User: The target is a DUF1811 family protein from Thermicanus.

Target sequence: MQKRFSQYTKEELKEEANRLKEELTKTRAEGEHSRANVLEKRYYLALSYLKDPGEILPGVTYSILGDGRELMVEWIDGVMAWGYLYGDRSGEKVAFPIGQLAPKRTCRHH

Starting binder: SVRERVARIVREILEAGLPSSREALDTLQLPGEIGPATAAMAAGQVLSQAARRGDPRARELLEELGRVLSSPDAPEELARAREYVRERLRRQ

The two are predicted to dock like this:
């Protein structure tokens, strides 16, 4: 039975995010793609609990880290942002952890 | 409760292995904490997609989800999922 991220201290979240990133790198190198997808989502979910809740706003479009696409956010449910993929005419809503979203500016190296 | 009924439907979706978009299934399979609004919405998406392909269990679960989300006891936070499911049931 595993402790929920909402029950972690900030330090525990940082440690777990680091562990997940390392495990994700190893899993990708091993070619375990389904497991890597799960680890990646858990990594971004952990980052979501470290993020300021007010940083992600309904009505704003964000870059999706590690994905290359953009999300036009419609609403927030806890740490999940729901919206539409930019330019997608299908009408399908999708959700991403807020920790996976970044401003639309170009990549920053710091 | 409404939340428990949604959670049961999610469990049935995952056990059945219903075909759906990667994003909706990934959301339902997140380890740990998804809120009931996210669970209901993602469940509605998976069930609608599978029902469109003719899966009779998915149709039955979609109809059940619609009834659960339309309960007088359903929290307002589930309203978006309720409207989504109602619209998809009207279209078949």

Reply: All structures and binding changes here are computed predictions, not measurements.

User: In round 1, would R80A be considered affinity-maturing? The binder's R80, in helix 5, rests against target W75.

Reply: No, it is predicted to erode affinity. Alanine hardly reaches W75, and new bonds from binder Y84 and R88 to target E92 apparently cannot compensate. The starting design remains the current lead.

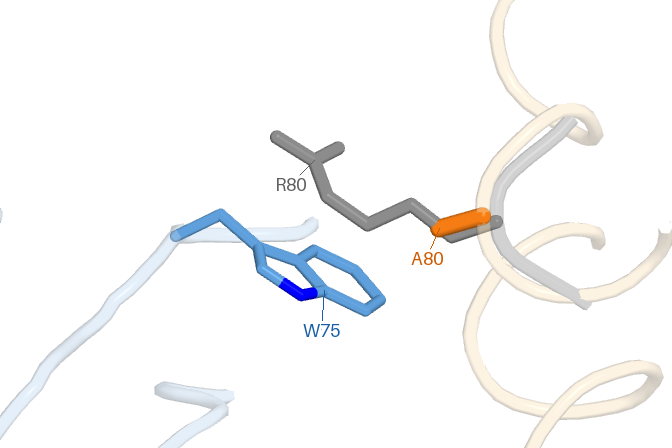
R80A beside target W75, with the old side chain gray, the new one orange and target residues blue. Throughout, dashed lines are the polar contacts of just the one model drawn; the discussion ignores those that don't recur across predictions.

User: Round 2 is Y84D, at a helix 5 tyrosine that grazes target E92. What is the expected effect?

Reply: It is expected to enhance binding, and becomes the current lead. D84 makes no lasting contact, but binder R88 forms a salt bridge with target E92, while binder P31 and M41 settle against target L45 and W75, respectively. The benefit seems indirect.

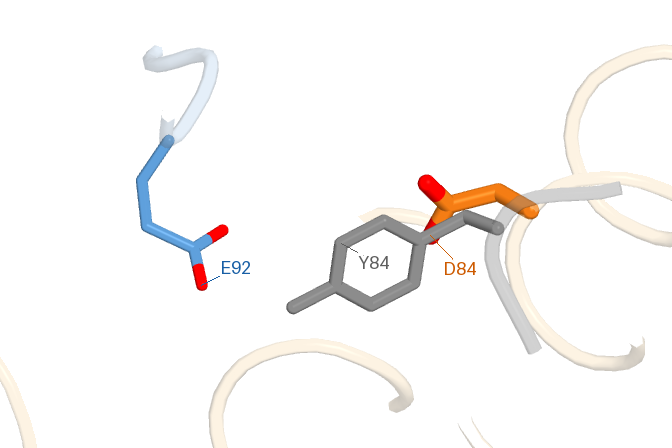
Y84D with target E92.

User: Any binding benefit from G32W/Q49N/R88V in round 3? Loop residue G32 skims target R4, Q49 in helix 3 skims target E92, and R88 bridges to E92.

Reply: None, it's a predicted liability. W32 lies against target R4 and N49 stays marginal. Despite new polar contacts elsewhere, both V88 and binder Q45 lack their former bonds to E92. That may matter, though no replacement is isolated.

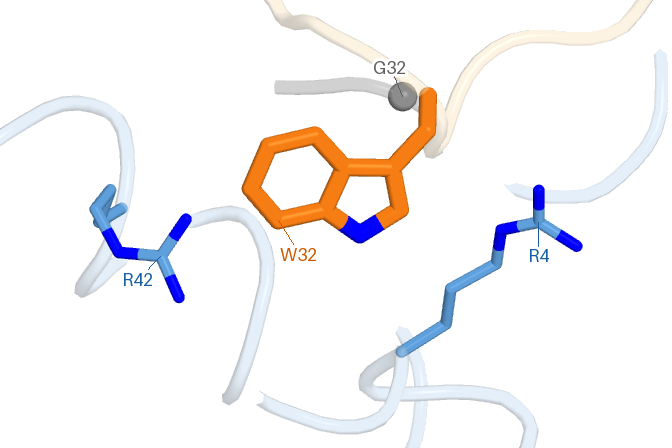
G32W with target R4 and R42.

User: Tell me whether R22N/G35A/Q45M gains or loses affinity in round 4. R22 in helix 2 sits near like-charged target R69, and loop residue G35 brushes target D77. Q45 in helix 3 touches target W82 and hydrogen-bonds to E92 and the K93 backbone.

Reply: It loses heavily in the prediction, with no reliable binding arrangement emerging. Methionine cannot reproduce glutamine's hydrogen bonds, which is one possible cause.

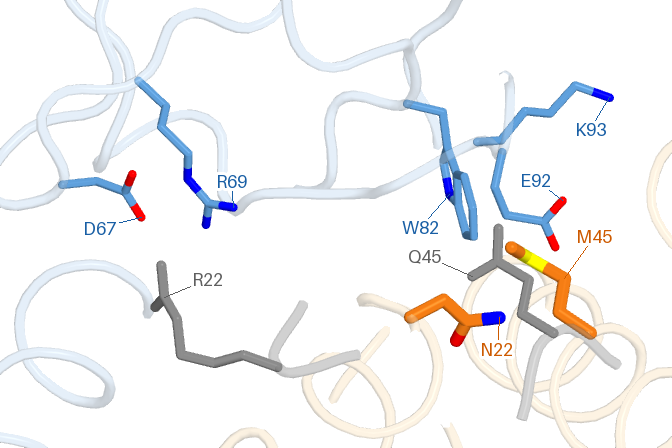
Q45M and R22N with target D67, R69, W82, E92 and K93.

User: Would round 5's E33P/R88F mature affinity? Loop residue E33 touches target R4, F5 and L45, and hydrogen-bonds to Y49 and the F5 backbone. R88 pairs with target E92.

Reply: No, predicted affinity erodes severely, and the binder's placement becomes uncertain. Both replacements remove charged partners for the target, and proline may also distort the loop.

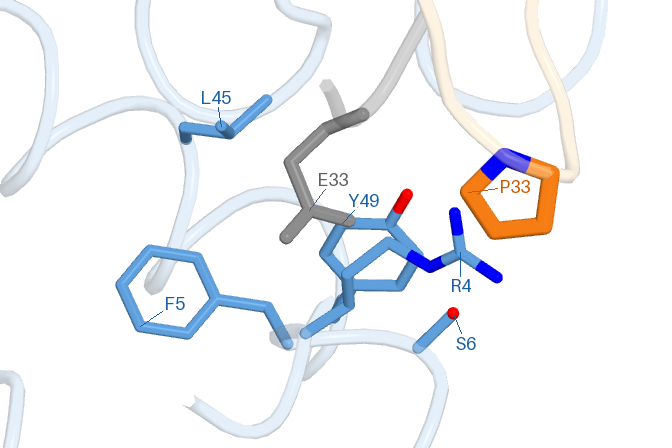
E33P, laid onto the earlier design's pose, with target R4, F5, S6, L45 and Y49.

User: What should I expect from L30V/P75G/E76P in round 6? Loop residue L30 leans on target M80, while P75 and E76, around the start of helix 5, have no stable target contacts.

Reply: Enhanced binding is expected, making this the current lead. V30 nestles against target K41 and L45, while G75 and P76 stay off the interface. Binder Q29 reaches target V38 and binder E33 bridges to target R42, although binder D26 and P31 lose their contacts with target K41 and R42. The loop may sit better, but no single replacement can be credited.

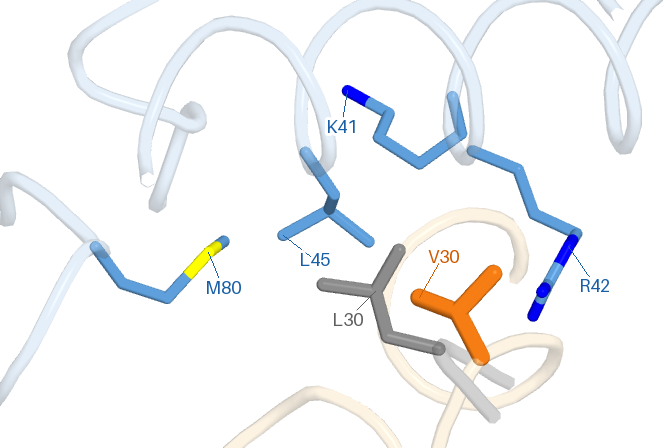
L30V with target K41, R42, L45 and M80.

User: Any benefit from R22W in round 7? In the current lead, R22 forms a salt bridge with target D67, close to R69.

Reply: None, it's a major predicted liability. Tryptophan rests on target N37 instead. Losing the charge pair, or accommodating the bulky ring, probably outweighs any relief from repulsion by R69.

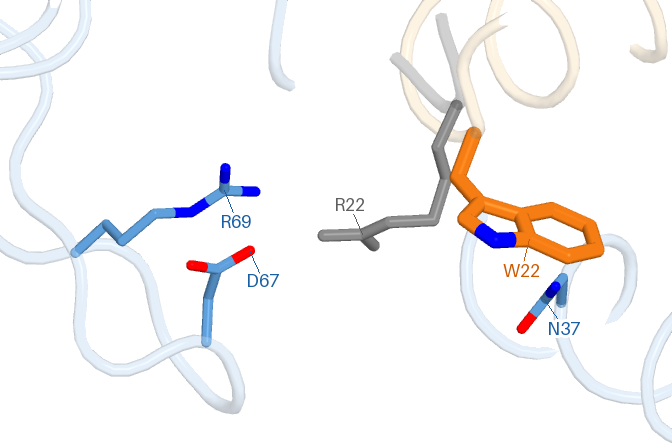
R22W with target N37, D67 and R69.

User: Does L14R/G35S gain or lose affinity in round 8? L14 in helix 1 has no regular target contact, and G35 only brushes target D77.

Reply: It gains predicted affinity and becomes the current lead. S35 hydrogen-bonds to D77, while R14 stays clear of the target. A small hydroxyl donor suits a carboxylate, so serine is the likelier contributor, though it is never tried alone.

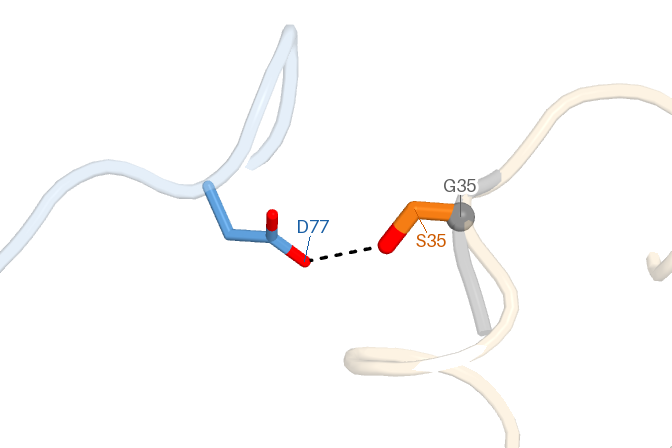
G35S with target D77.

User: Is V30Y/T38I/Q45M affinity-maturing in round 9? V30 touches target K41 and L45. T38 in helix 3 hydrogen-bonds to target D77 and W82 and fits against M80 and W82. Q45 bonds to target E92 and the K93 backbone.

Reply: No, modelled affinity erodes sharply, and no dependable complex results. Removing polar side chains at 38 and 45 could explain this, as could crowding by tyrosine.

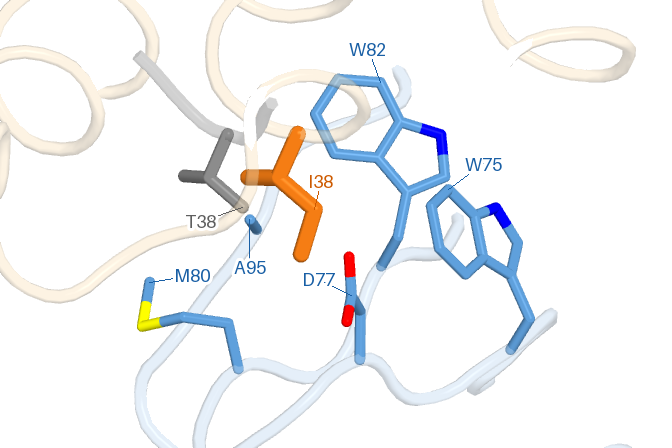
T38I with target W75, D77, M80, W82 and A95.

User: What is the expected effect of E23Y in round 10? E23 in helix 2 bridges to target R69 and lies across L85, V94 and F96.

Reply: It is expected to diminish binding. Tyrosine keeps those hydrophobic contacts, and both touches and hydrogen-bonds to R69. A neutral hydroxyl seems a poor substitute for a negative charge here.

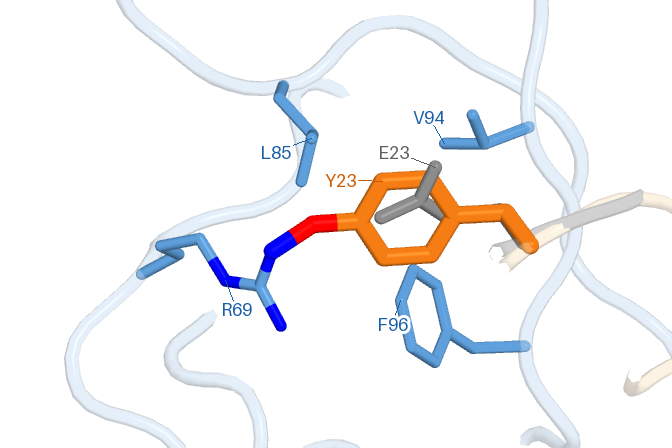
E23Y with target R69, L85, V94 and F96.

User: Any benefit from E23D in round 11, shortening that same partner of target R69?

Reply: No predicted benefit, and no real harm. Aspartate keeps the salt bridge and the contact with target V94, while losing L85 and F96 and approaching like-charged D67. Charge therefore appears to matter more than reach. The current lead keeps E23.

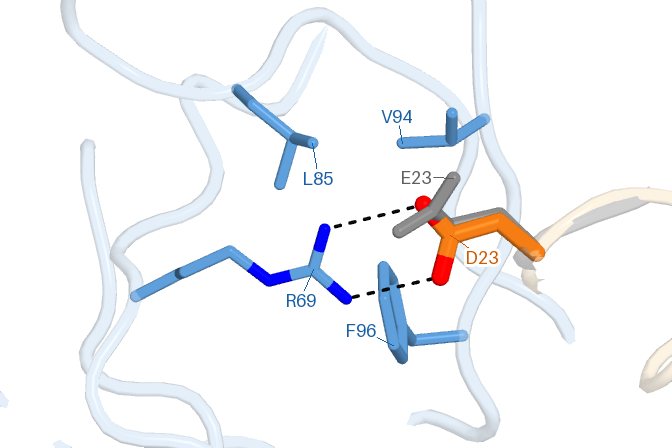
E23D with target R69, L85, V94 and F96.

User: Does round 12's E33D/R52M/R80I gain or lose affinity? E33 bridges to target R42, touches F5 and L45, and hydrogen-bonds with F5 and Y49. R52 in helix 3 has no steady partner, and R80 rests on target W75.

Reply: It loses a great deal of predicted affinity. Yet D33 and I80 preserve those contacts, and M52 remains unengaged. Binder Q45 loses its bond to target E92, while binder D26 gains target N37 and K41. These shifts hardly explain so large a drop.

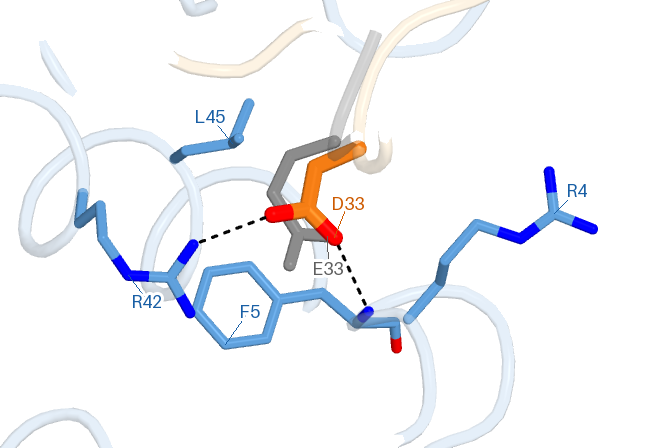
E33D with target R4, F5, R42 and L45.

User: Would E23L/Q45E/R80V mature affinity in round 13? The old residues engage, respectively, target R69 and its hydrophobic neighbors, E92 and K93, and W75.

Reply: No, computed affinity falls steeply, with no trustworthy placement for the binder. Leucine cannot form the R69 salt bridge, and E45 would put an acid near target E92. Any of the replacements may contribute.

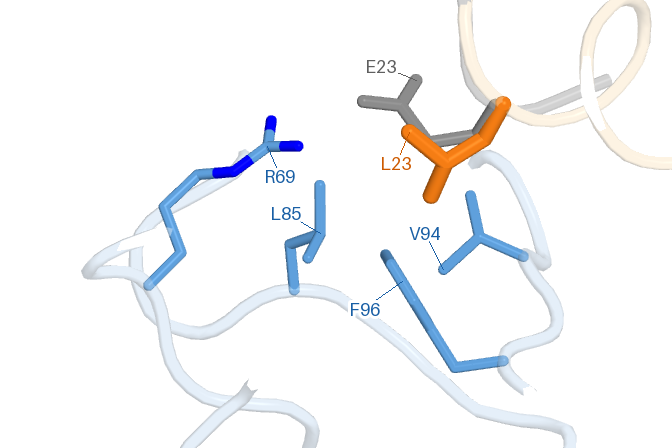
E23L with target R69, L85, V94 and F96.

User: What is expected of T38V in round 14? T38 hydrogen-bonds to target D77 and W82 while fitting against M80 and W82.

Reply: It is expected to diminish binding greatly. Valine touches D77, M80 and W82, but the hydrogen bonds vanish, including the one from the binder's backbone. Since valine is nearly threonine's shape, the hydroxyl looks crucial.

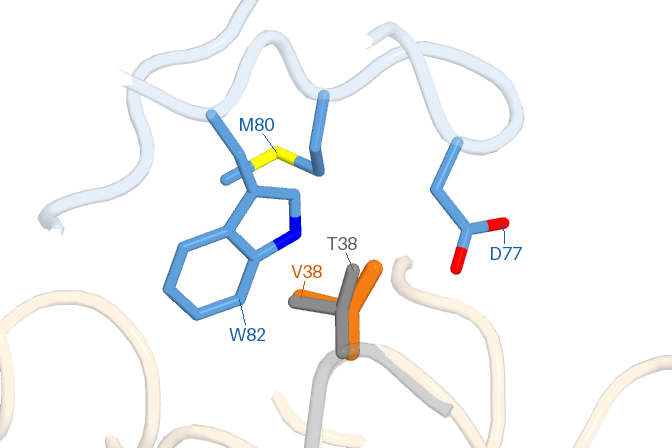
T38V with target D77, M80 and W82.

User: Any benefit from T38H in round 15, at that same threonine bonded to target D77 and W82?

Reply: None, it's a severe predicted liability, leaving no credible bound structure. Histidine can hydrogen-bond, but its ring is probably too large or wrongly angled. The site seems to need both small size and polarity.

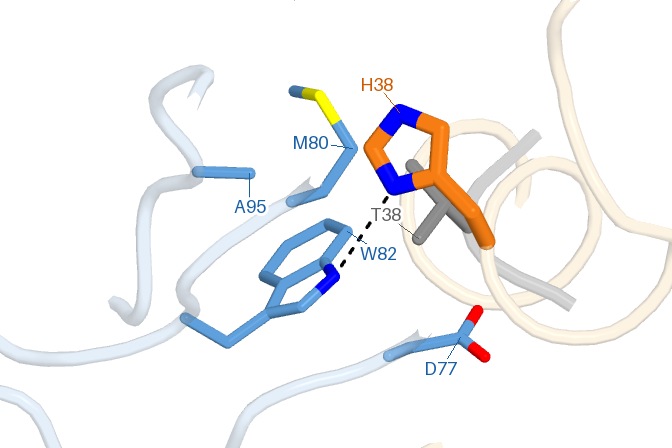
T38H with target D77, M80, W82 and A95.

User: Does E33V gain or lose affinity in round 16? E33 engages target F5, R42, L45 and Y49.

Reply: It loses substantially in the prediction. Valine still touches F5 and L45, and its backbone still bonds to Y49. The R42 salt bridge and the hydrogen bond to the F5 backbone disappear, suggesting the carboxylate anchors this loop.

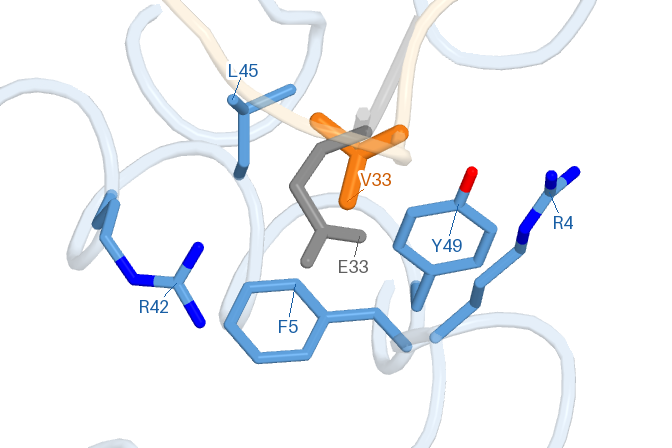
E33V with target R4, F5, R42, L45 and Y49.

User: Would R80M, at the arginine lying on target W75, count as affinity-maturing in round 17?

Reply: No, it erodes predicted affinity. Methionine still reaches W75, but binder Q45 loses its bond to target E92. With alanine also unfavorable, arginine may offer more than bulk, perhaps an attraction between its positive charge and the aromatic ring.

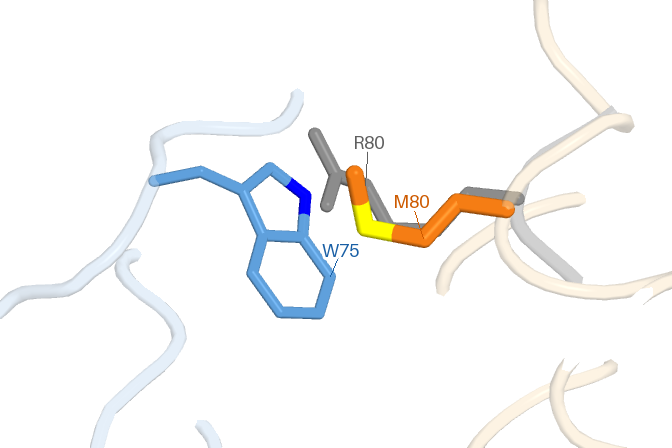
R80M with target W75.

User: What is the expected effect of E23A/T27Y in round 18? E23 holds target R69, L85, V94 and F96, and T27, also in helix 2, grazes target A95.

Reply: Binding is expected to diminish markedly. Y27 spreads across target K41, L45, M80 and P97 and hydrogen-bonds to Q100. However, A23 only skims target A95 and F96, and binder Q45 loses target E92. The added packing apparently cannot replace the R69 salt bridge, though tyrosine's own effect is unknown.

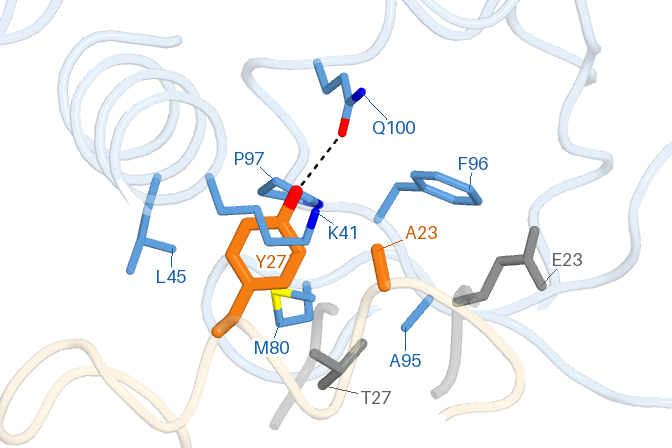
T27Y and E23A with target K41, L45, M80, A95, F96, P97 and Q100.

User: Any benefit from R22I/E23D/A42V in round 19? R22 sits near target R69, E23 bridges to it, and A42 in helix 3 just reaches target W82.

Reply: None, it's a predicted liability. I22 brushes target N37, D23 keeps the bridge but nears target D67, and V42 presses on W82. Binder Q45 again loses target E92. E23D alone is about neutral, which points to the other replacements or to the combination.

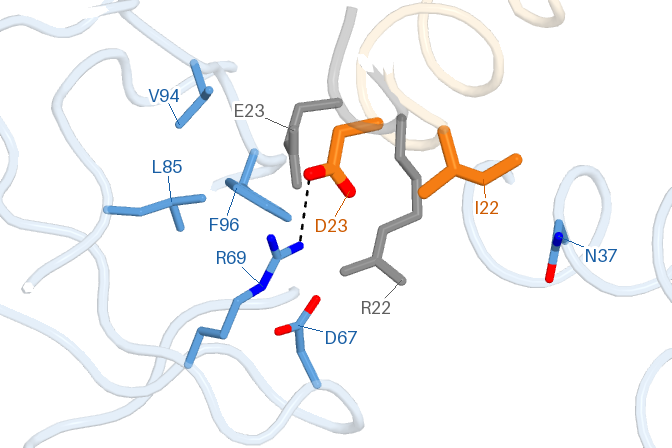
E23D and R22I with target N37, D67, R69, L85, V94 and F96.

User: Which design is best overall?

Reply: The round 8 design, carrying L14R/L30V/G35S/P75G/E76P/Y84D. Its interface is confidently modelled, and it is predicted to bind far better than the starting design.

Final binder: SVRERVARIVREIREAGLPSSREALDTLQVPGEISPATAAMAAGQVLSQAARRGDPRARELLEELGRVLSSPDAGPELARAREDVRERLRRQ

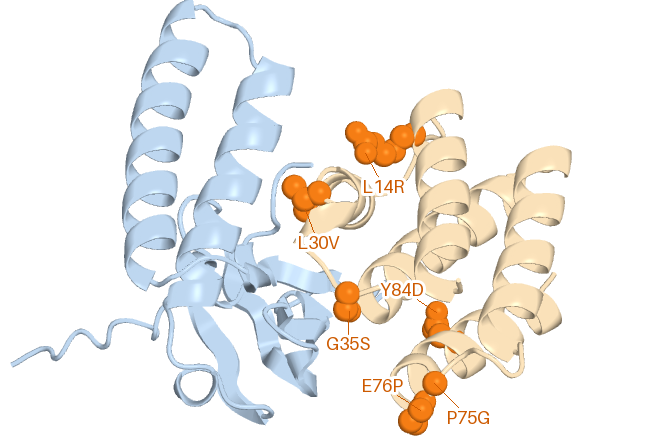
The whole final complex, with the target pale blue, the binder pale orange and side chains that differ from the start as orange spheres.

User: What does this target want from a binder?

Reply: The predictions favor precisely placed polar groups amid hydrophobic packing. Single replacements give the clearest evidence: threonine at binder position 38 for target D77 and W82, glutamate at 33 for target R42 and the F5 backbone, and either acid at 23 for target R69. They also favor arginine at 80 against target W75, arginine over tryptophan at 22, and aspartate over tyrosine at 84.

Support is less direct for binder V30 against target K41 and L45, S35 bonding to target D77, and Q45 and R88 engaging target E92, because these positions change only alongside others. Binder M41, never varied, covers target W75 and W82.

The predictions disfavor neutralizing positions 23 or 33, enlarging 38 or removing its hydroxyl, and trading charged or hydrogen-bonding partners for extra hydrophobic contact.